# Mutations in a minibinder against RNA polymerase subunit sigma-24

The target is RNA polymerase subunit sigma-24 from unclassified Candidatus Rokubacteria.

Target sequence: MDERAFARAAEEYAVRLYSVAYRLLGSRADAEDAVQRALLKAFEARESYAPRWAISTWLYRVLTNVCIDELRRRRRAPPEPLPRGRPGHAVERVDLTRALASVPREARVLLALHYVNGLSYRELATIRGISVNTVKSQLARGKAILKQALEE

Starting binder: MKLTKEEKEKKDKKLEKFLKELKKSTKKIMEDAKEDIERFKKLRKLQARYAKGDPKTRKEIEKEYEKLKKEANPANRVLFNLGLIMLKLRNKK

Co-folded model of the target and the binder:
Amino acid sequence: MDERAFARAAEEYAVRLYSVAYRLLGSRADAEDAVQRALLKAFEARESYAPRWAISTWLYRVLTNVCIDELRRRRRAPPEPLPRGRPGHAVERVDLTRALASVPREARVLLALHYVNGLSYRELATIRGISVNTVKSQLARGKAILKQALEE
Amino acid sequence: MKLTKEEKEKKDKKLEKFLKELKKSTKKIMEDAKEDIERFKKLRKLQARYAKGDPKTRKEIEKEYEKLKKEANPANRVLFNLGLIMLKLRNKK
């Protein structure tokens, strides 16, 4: 894929990639960093891009892997304190990312990709390298856990 | 723990509301980012001048990049950074 084709794809999908990264990582700075790293990795590998993949699916896979690596790194570090402040702004907006964080990582990633960007079950299966049946079961598990977390 | 039919229906509605809000908040992020597209197009028009430009022209383009980056929605700052990095990498070949 040449540089002009890559630039058009990045332009088309960067905001969608940001939206998913924001919901997974919980901060604007971390989401911006993750998308920048993902787009640079994809740019450097663009000549290895296989046309059998939709460009969007390939970009989501690269981004998802960056986000998963970052989430693994956080598990090894001491957890940051939860925001204690209920600032004068809507607490409910913070609650979206926080409630999603209560879901195990595998299901959380699928929930974010599906509901944040509207990716189909087949697209999710391709991005994660799993079966459609596994996608369905992980989404159902994630929704059950999320439903229980929202009771509180 | 056993739930009554009413309690189960209430929890299902709460989950549905949450998923709907998650989708809505994402659409808002995307809408807030659209205004930066014209700024990004300006940077792309400057990239050809950067490749062929003297040091003064390159410095002017970098100043414009920093101005656009400062004003950009966070989702779009990555595009400004990527565009400049790609240009610099191509010119170093």
């Amino acid at each position: 894929m040449d540089e002009r084709a890559f630039a058009r794809a990045a332009e088309e999908y960067a905001v969608r990639l940001y939206s998913v990264a924001y919901r997974l990582l919980g901060s604007r700075a971390d989401a911006e960093d993750a998308v920048q790293r993902a787009l640079l990795k994809a740019f450097e590998a663009r000549e290895s891009y296989a046309p059998r993949w939709a460009i969007s699916t390939w970009l989501y896979r690269v981004l998802t892997n960056v986000c998963i690596d970052e989430l693994r790194r956080r598990r090894r570090a001491p957890p940051e304190p939860l925001p204690r402040g209920r600032p004068g702004h809507a607490v409910e907006r913070v609650d979206l990312t926080r409630a999603l964080a209560s879901v195990p990582r595998e299901a959380r990633v699928l929930l974010a990709l599906h509901y944040v960007n509207g990716l189909s079950y087949r697209e999710l299966a391709t991005i994660r390298g799993i079966s459609v049946n596994t996608v369905k079961s992980q989404l159902a598990r994630g929704k059950a856990i999320l439903k229980q977390a929202l009771e509180e | 723990m056993k739930l009554t039919k009413e309690e189960k229906e209430k929890k299902d509605k709460k989950l549905e509301k949450f998923l709907k809000e998650l989708k809505k908040s994402t659409k808002k992020i995307m809408e807030d980012a659209k205004e930066d597209i014209e700024r990004f197009k300006k940077l792309r028009k400057l990239q050809a001048r950067y490749a062929k430009g003297d040091p003064k022209t390159r410095k002017e383009i970098e100043k414009e990049y920093e101005k656009l980056k400062k004003e950009a929605n966070p989702a779009n700052r990555v595009l400004f950074n990527l565009g400049l990095i790609m240009l610099k990498l191509r010119n170093k070949k």

None of these binders has been made or assayed, and all structures and binding effects are computed predictions.

## L89Q

Binder L89, in helix 3, rests against target F43. With glutamine here, predicted binding improves on the starting design, and the variant becomes the running best.

Q89 still touches F43, so the contacts do not explain the gain. Glutamine may suit a partly exposed site, laying its methylenes against the ring while its amide faces water.

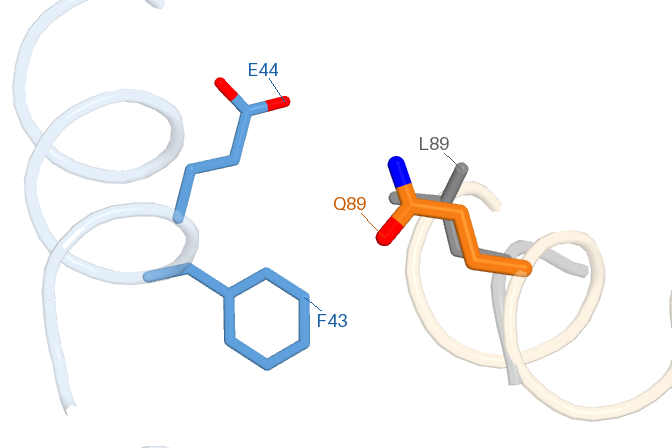
L89Q beside target F43 and E44, with the old side chain gray, the new one orange and target residues blue. These views use one predicted model apiece and draw its polar contacts as dashes; the text goes by what most predictions agree on, which may be fewer bonds.

## R77Y + Q89R

In helix 3, binder R77 lies against target E32 and forms a salt bridge with it, while Q89 touches target F43. Together, these mutations are predicted to weaken binding greatly, and neither is kept.

The variant has no reliable modelled placement on the target. Tyrosine cannot replace arginine's charge pairing, which is a plausible cause, but R89 may also contribute.

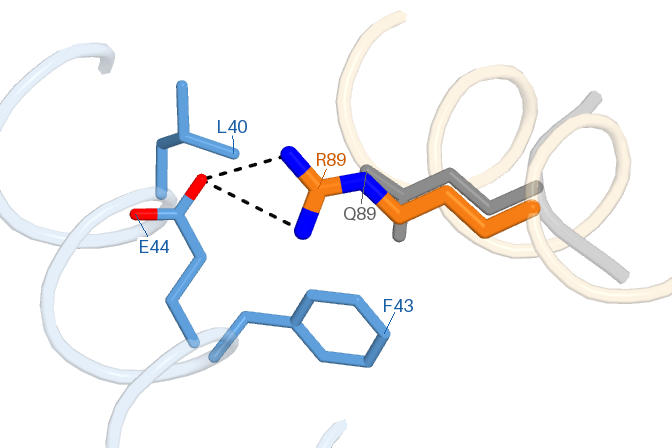
Q89R with target L40, F43 and E44.

## R77F + L82Y

This variant replaces binder R77, the partner of target E32, and L82, which contacts target F6 and F43. In a word, the prediction is worse, and by a wide margin. The running best stands.

Again the binding arrangement is uncertain. Both aromatic replacements of R77 remove its charge, suggesting that the salt bridge matters, although neither is tested alone. Tyrosine at 82 could also crowd a nonpolar site.

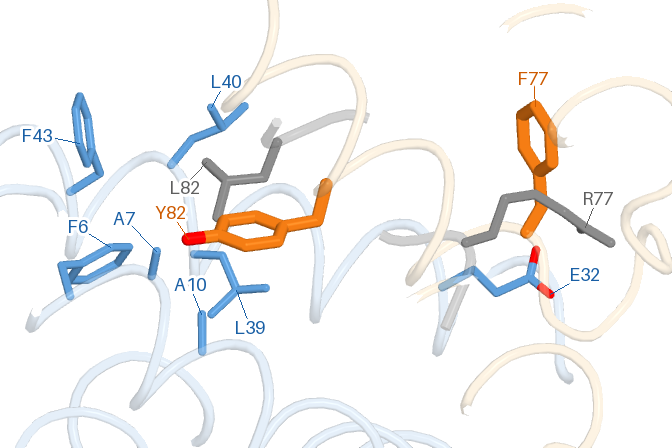
L82Y and R77F with target F6, A7, A10, E32, L39, L40 and F43.

## L22Y + P74L

Binder L22, in helix 1, contacts target R23, L100 and V116. P74, in helix 3, only grazes target Y18 and E32. With both mutations, the modelled complex weakens sharply, and the pair is dropped.

Y22 adds target L111, A112 and Y115 and hydrogen-bonds to the A112 backbone, and L74 meets target E32. New polar contacts also form along helix 1. However, binder A75 leaves target V15 and Y18, and binder R77 no longer packs against target E32. Either mutation may shift the binder, gaining contacts on one helix at the other's expense.

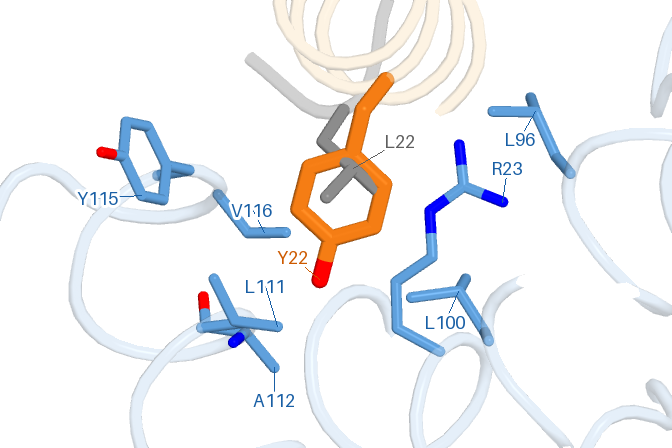
L22Y with target R23, L96, L100, L111, A112, Y115 and V116.

## M30W + L79Q

Binder M30, in helix 1, touches target V15 and R16, and L79, in helix 3, covers target A10, E11 and A14. The predicted affinity of this variant is compromised, so the running best is retained.

W30 has the same partners as methionine, while Q79 keeps only A14. A polar amide may be a poor match for the alanine surface, though the bulk of tryptophan could share the blame.

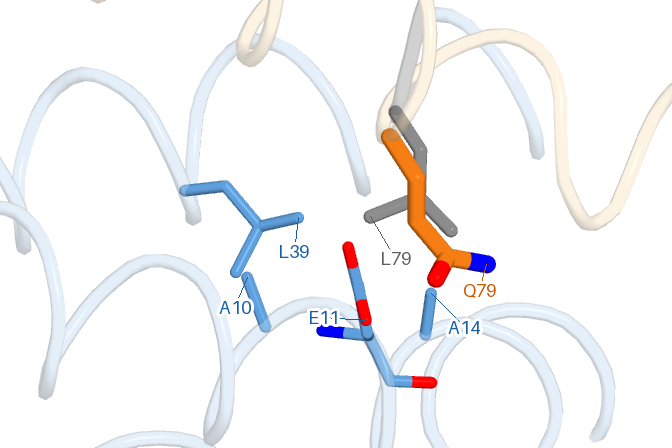
L79Q with target A10, E11, A14 and L39.

## L22M

Here binder L22, against target R23, L100 and V116, changes alone. The variant is predicted to outperform the running best and takes its place.

M22 keeps R23 and V116 and, in this model, exchanges L100 for Y115. Its flexible, unbranched chain probably adapts to this largely hydrophobic site more easily than leucine or a rigid ring.

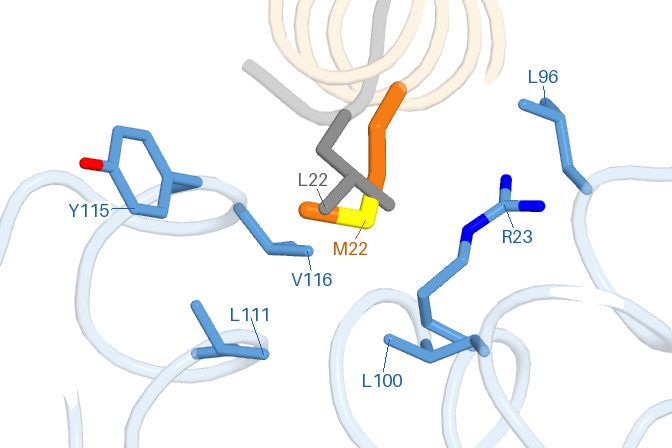
L22M with target R23, L96, L100, L111, Y115 and V116.

## A75G

The methyl group of binder A75, in helix 3, sits against target V15 and Y18. The computed call for glycine is weaker binding than the running best, so alanine stays.

G75 has no persistent contact with the target. The likely costs are the loss of a small hydrophobic contact and a more flexible backbone, which makes the helix less stable.

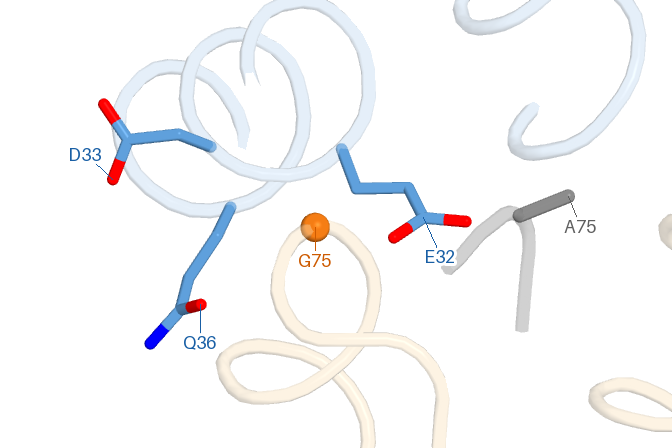
A75G, with the old binder laid onto the new pose, and target E32, D33 and Q36.

## F40M

Binder F40, in helix 1, makes only marginal contact with target E11. Methionine here is predicted to weaken binding and is not adopted.

M40 has no lasting target contact. Elsewhere, binder K14 loses its hydrogen bond to the backbone of target L150, and binder M30 loses target R16. These remote effects suggest that the phenyl ring helps hold the binder in shape.

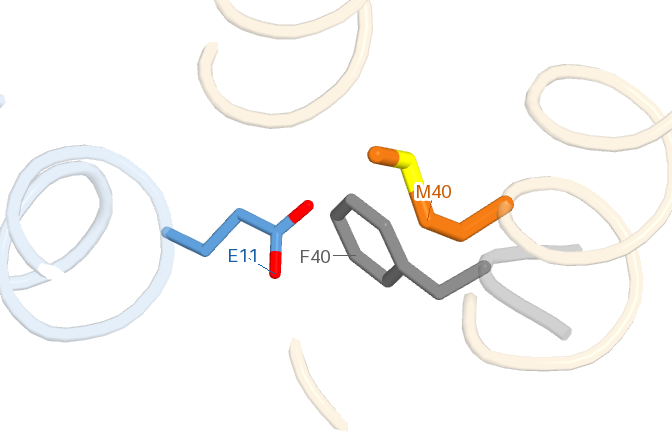
F40M near target E11.

## I29F + L79V

Binder I29, in helix 1, lies against target Y18, S19 and Y22, while L79 covers target A10, E11 and A14. The predicted verdict is better, and both mutations enter the running best.

F29 keeps the same partners, and V79 touches only E11. Helix 1 rearranges its contacts: K23 gains target Y115, and T26 trades target V116 for R16 and a hydrogen bond to S19. Binder A33 loses target V15, and K14 loses its bond to the target L150 backbone.

A phenyl ring plausibly suits the two tyrosines, though neither mutation can be credited alone. Since both valine and glutamine reduce contact at 79, lost contact alone is unlikely to explain the M30W + L79Q result.

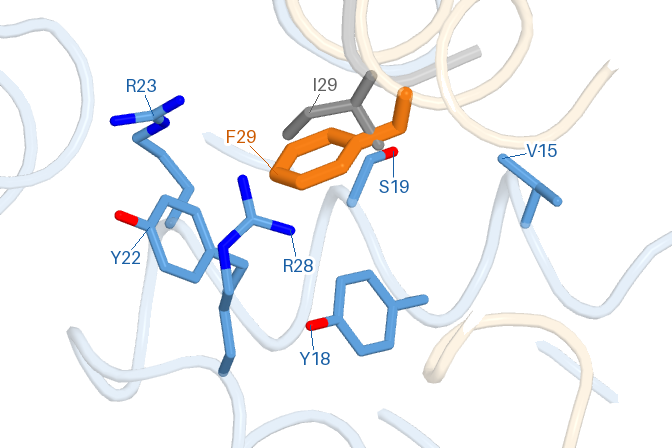
I29F with target V15, Y18, S19, Y22, R23 and R28.

## V78L

Binder V78, in helix 3, fits against target V35, Q36 and L39. Owing to V78L, the modelled complex becomes much weaker, and valine is retained.

L78 exchanges target L39 for E32, and binder L82 gains target F6. These changes hardly account for so large a loss. The longer side chain may be too big for the space between the helix and the target.

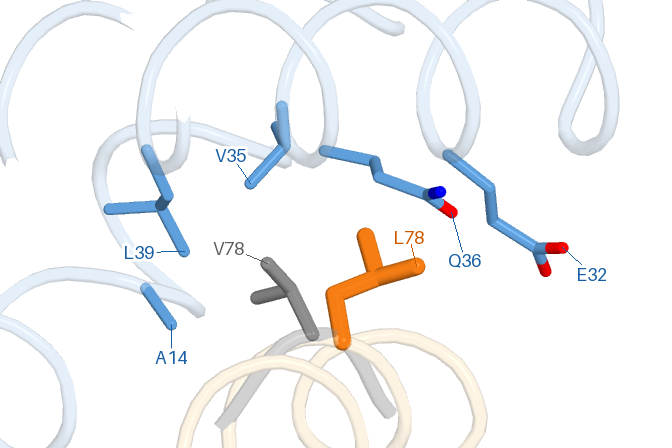
V78L with target A14, E32, V35, Q36 and L39.

## F29G + L82N

Binder F29 contacts target Y18, S19 and Y22, and L82 now rests on target L39 and L40. Predicted affinity falls steeply, and both mutations are discarded.

G29 merely brushes target V15, and N82 keeps only L40. Binder V78 gains target E32, but M22 and K23 lose target Y115, and T26 loses target R16. Removing a ring and placing an amide against leucines probably both reduce hydrophobic burial, in proportions this variant cannot reveal.

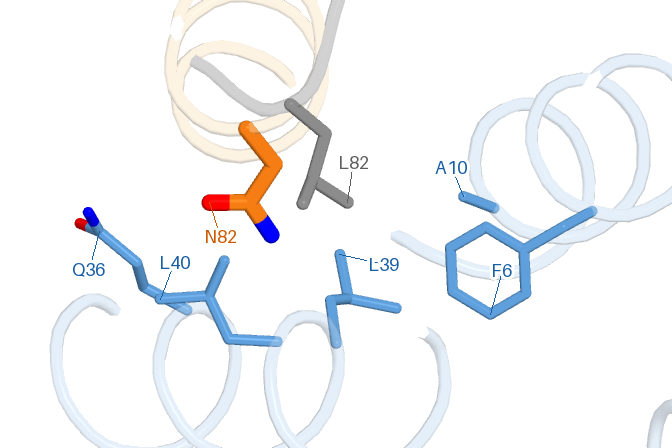
L82N with target F6, A10, Q36, L39 and L40.

## D32E + V78P

Binder D32, in helix 1, has no regular target partner, while V78 contacts target V35, Q36 and L39. In the prediction, this variant outperforms the running best, and both mutations are carried forward.

Binder E32, one methylene longer than aspartate, forms a salt bridge with target R28. P78 touches target E32, V35 and Q36. Binder N81 gains packing against Q36, and L82 moves from target L39 and L40 to F6.

Proline has the same partners that leucine had at 78, so any advantage may lie in its compactness, with its rigid backbone tolerated early in the helix. The new salt bridge could equally account for the gain.

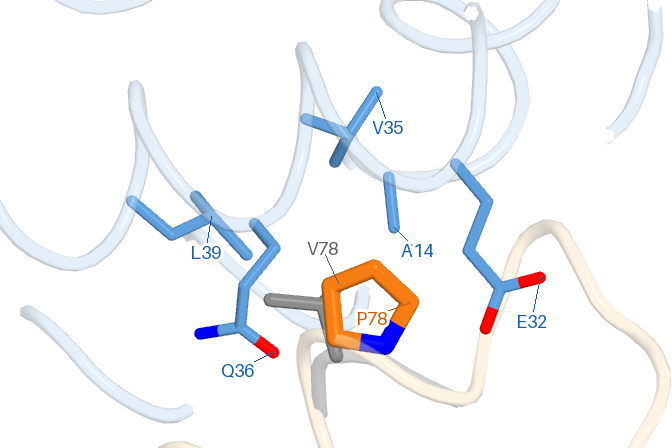
V78P with target A14, E32, V35, Q36 and L39.

## F18A + K42E

In helix 1, binder F18 contacts target L96, A99, L146 and L150, whereas K42 has no persistent target contact. Computed binding is essentially unchanged, and the running best stays as it is.

A18 retains only L150, E42 finds no partner, and binder M22 gains target L111. The contacts do not explain why losing the ring costs so little. M22 or the charge reversal may compensate.

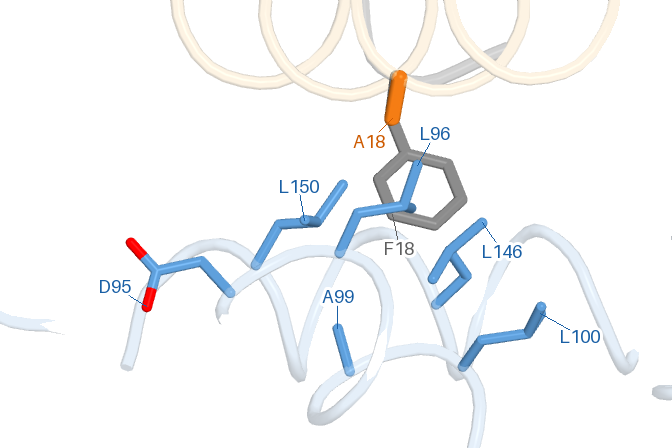
F18A with target D95, L96, A99, L100, L146 and L150.

## K69R

Binder K69, in helix 2, does not engage the target. Arginine is predicted to leave binding much as it is and is not kept.

R69 also lacks a partner. A substitution that preserves charge away from the interface probably changes little that the target encounters.

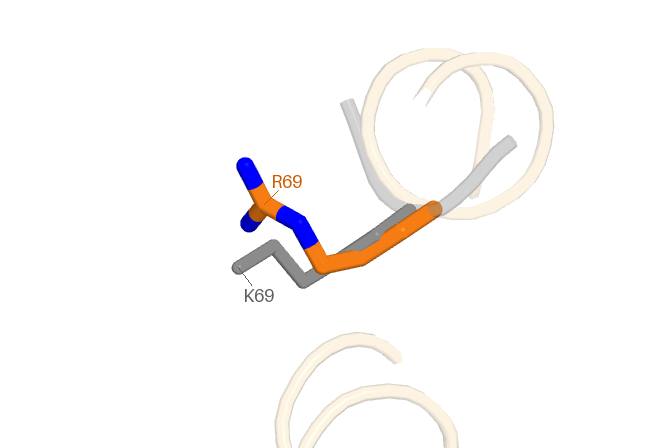
K69R, with no target residue close enough to be drawn.

## N76H

Binder N76, in helix 3, lightly touches target E11, A14 and V15. The prediction for histidine is best summed up as neutral, and asparagine remains.

H76 settles against V15, but this contact may bury too little surface to matter.

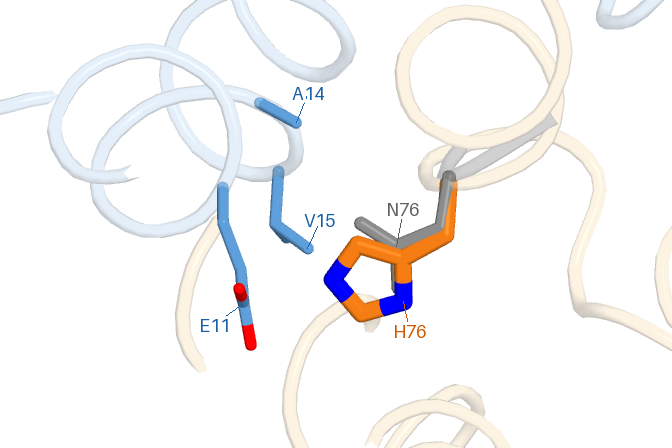
N76H with target E11, A14 and V15.

## S25D

Binder S25, in helix 1, hydrogen-bonds to target R23. With S25D, the modelled complex stays about as strong as before, and serine is retained.

D25 forms a salt bridge with R23, while binder T26 loses target R16. That loss, or the cost of stripping water from a carboxylate, may offset the charge pairing.

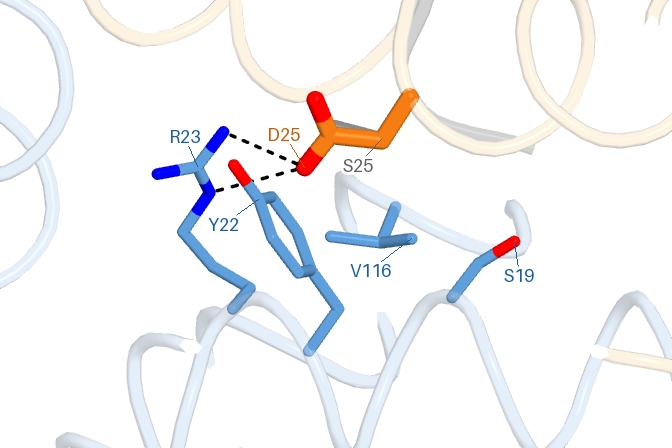
S25D with target S19, Y22, R23 and V116.

## T26V + R44H

In helix 1, binder T26 touches target R16 and hydrogen-bonds to S19, N117 and the V116 backbone. Binder R44 forms a salt bridge with target E11. Predicted affinity is about the same after both mutations, so neither is adopted.

V26 gives up the hydrogen bonds but lies against R16 and V116, and H44 contacts and hydrogen-bonds to E11. Each replacement may recover roughly what it loses, or their effects may cancel.

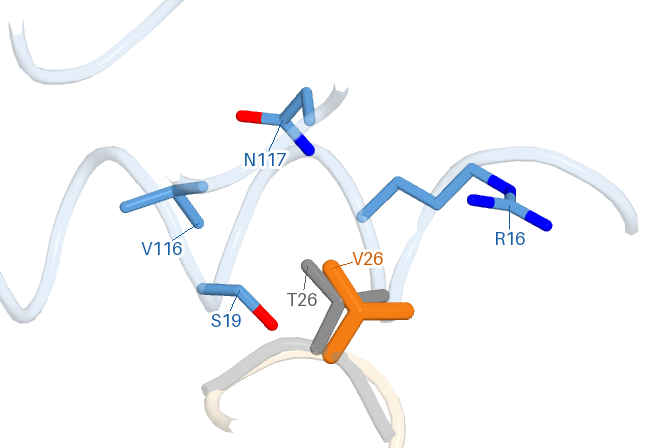
T26V with target R16, S19, V116 and N117.

## The final design

The best design overall carries L22M + I29F + D32E + V78P + L79V + L89Q. It is predicted to bind far better than the starting design, and its interface is modelled with confidence.

Final binder: MKLTKEEKEKKDKKLEKFLKEMKKSTKKFMEEAKEDIERFKKLRKLQARYAKGDPKTRKEIEKEYEKLKKEANPANRPVFNLGLIMLKQRNKK

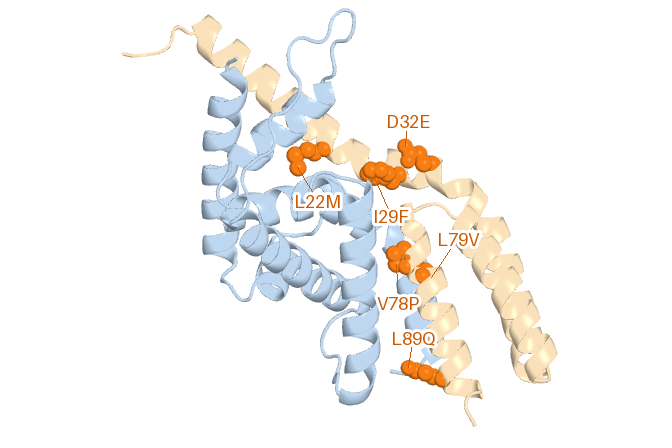
The final complex, with the target pale blue, the binder pale orange and side chains that differ from the start shown as orange spheres.

## What the predictions favor

Binder helices 1 and 3 carry the interface. On helix 1, the predictions favor flexible methionine at 22, against target L100, Y115 and V116, and phenylalanine at 40, probably for structural support. The favored design also has an aromatic ring at 29, against target Y18 and Y22, and glutamate at 32, reaching target R28, although each arrives with another mutation. Positions 18, 25, 26 and 44 contact the target but appear more tolerant.

On helix 3, the predictions favor alanine at 75, against target V15 and Y18, a compact side chain at 78, and glutamine over leucine at 89. Paired mutations give less certain support to arginine at 77 for target E32, a nonpolar residue at 79, and leucine at 82 near target F6 and F43.

The clearest changes to avoid are leucine at 78, glycine at 75 and methionine at 40. Aromatic residues at 77, tyrosine or asparagine at 82, glycine at 29 and L22Y + P74L are also suspect. Throughout, predicted binding seems to depend more on both helices fitting at once than on adding contacts at any one position.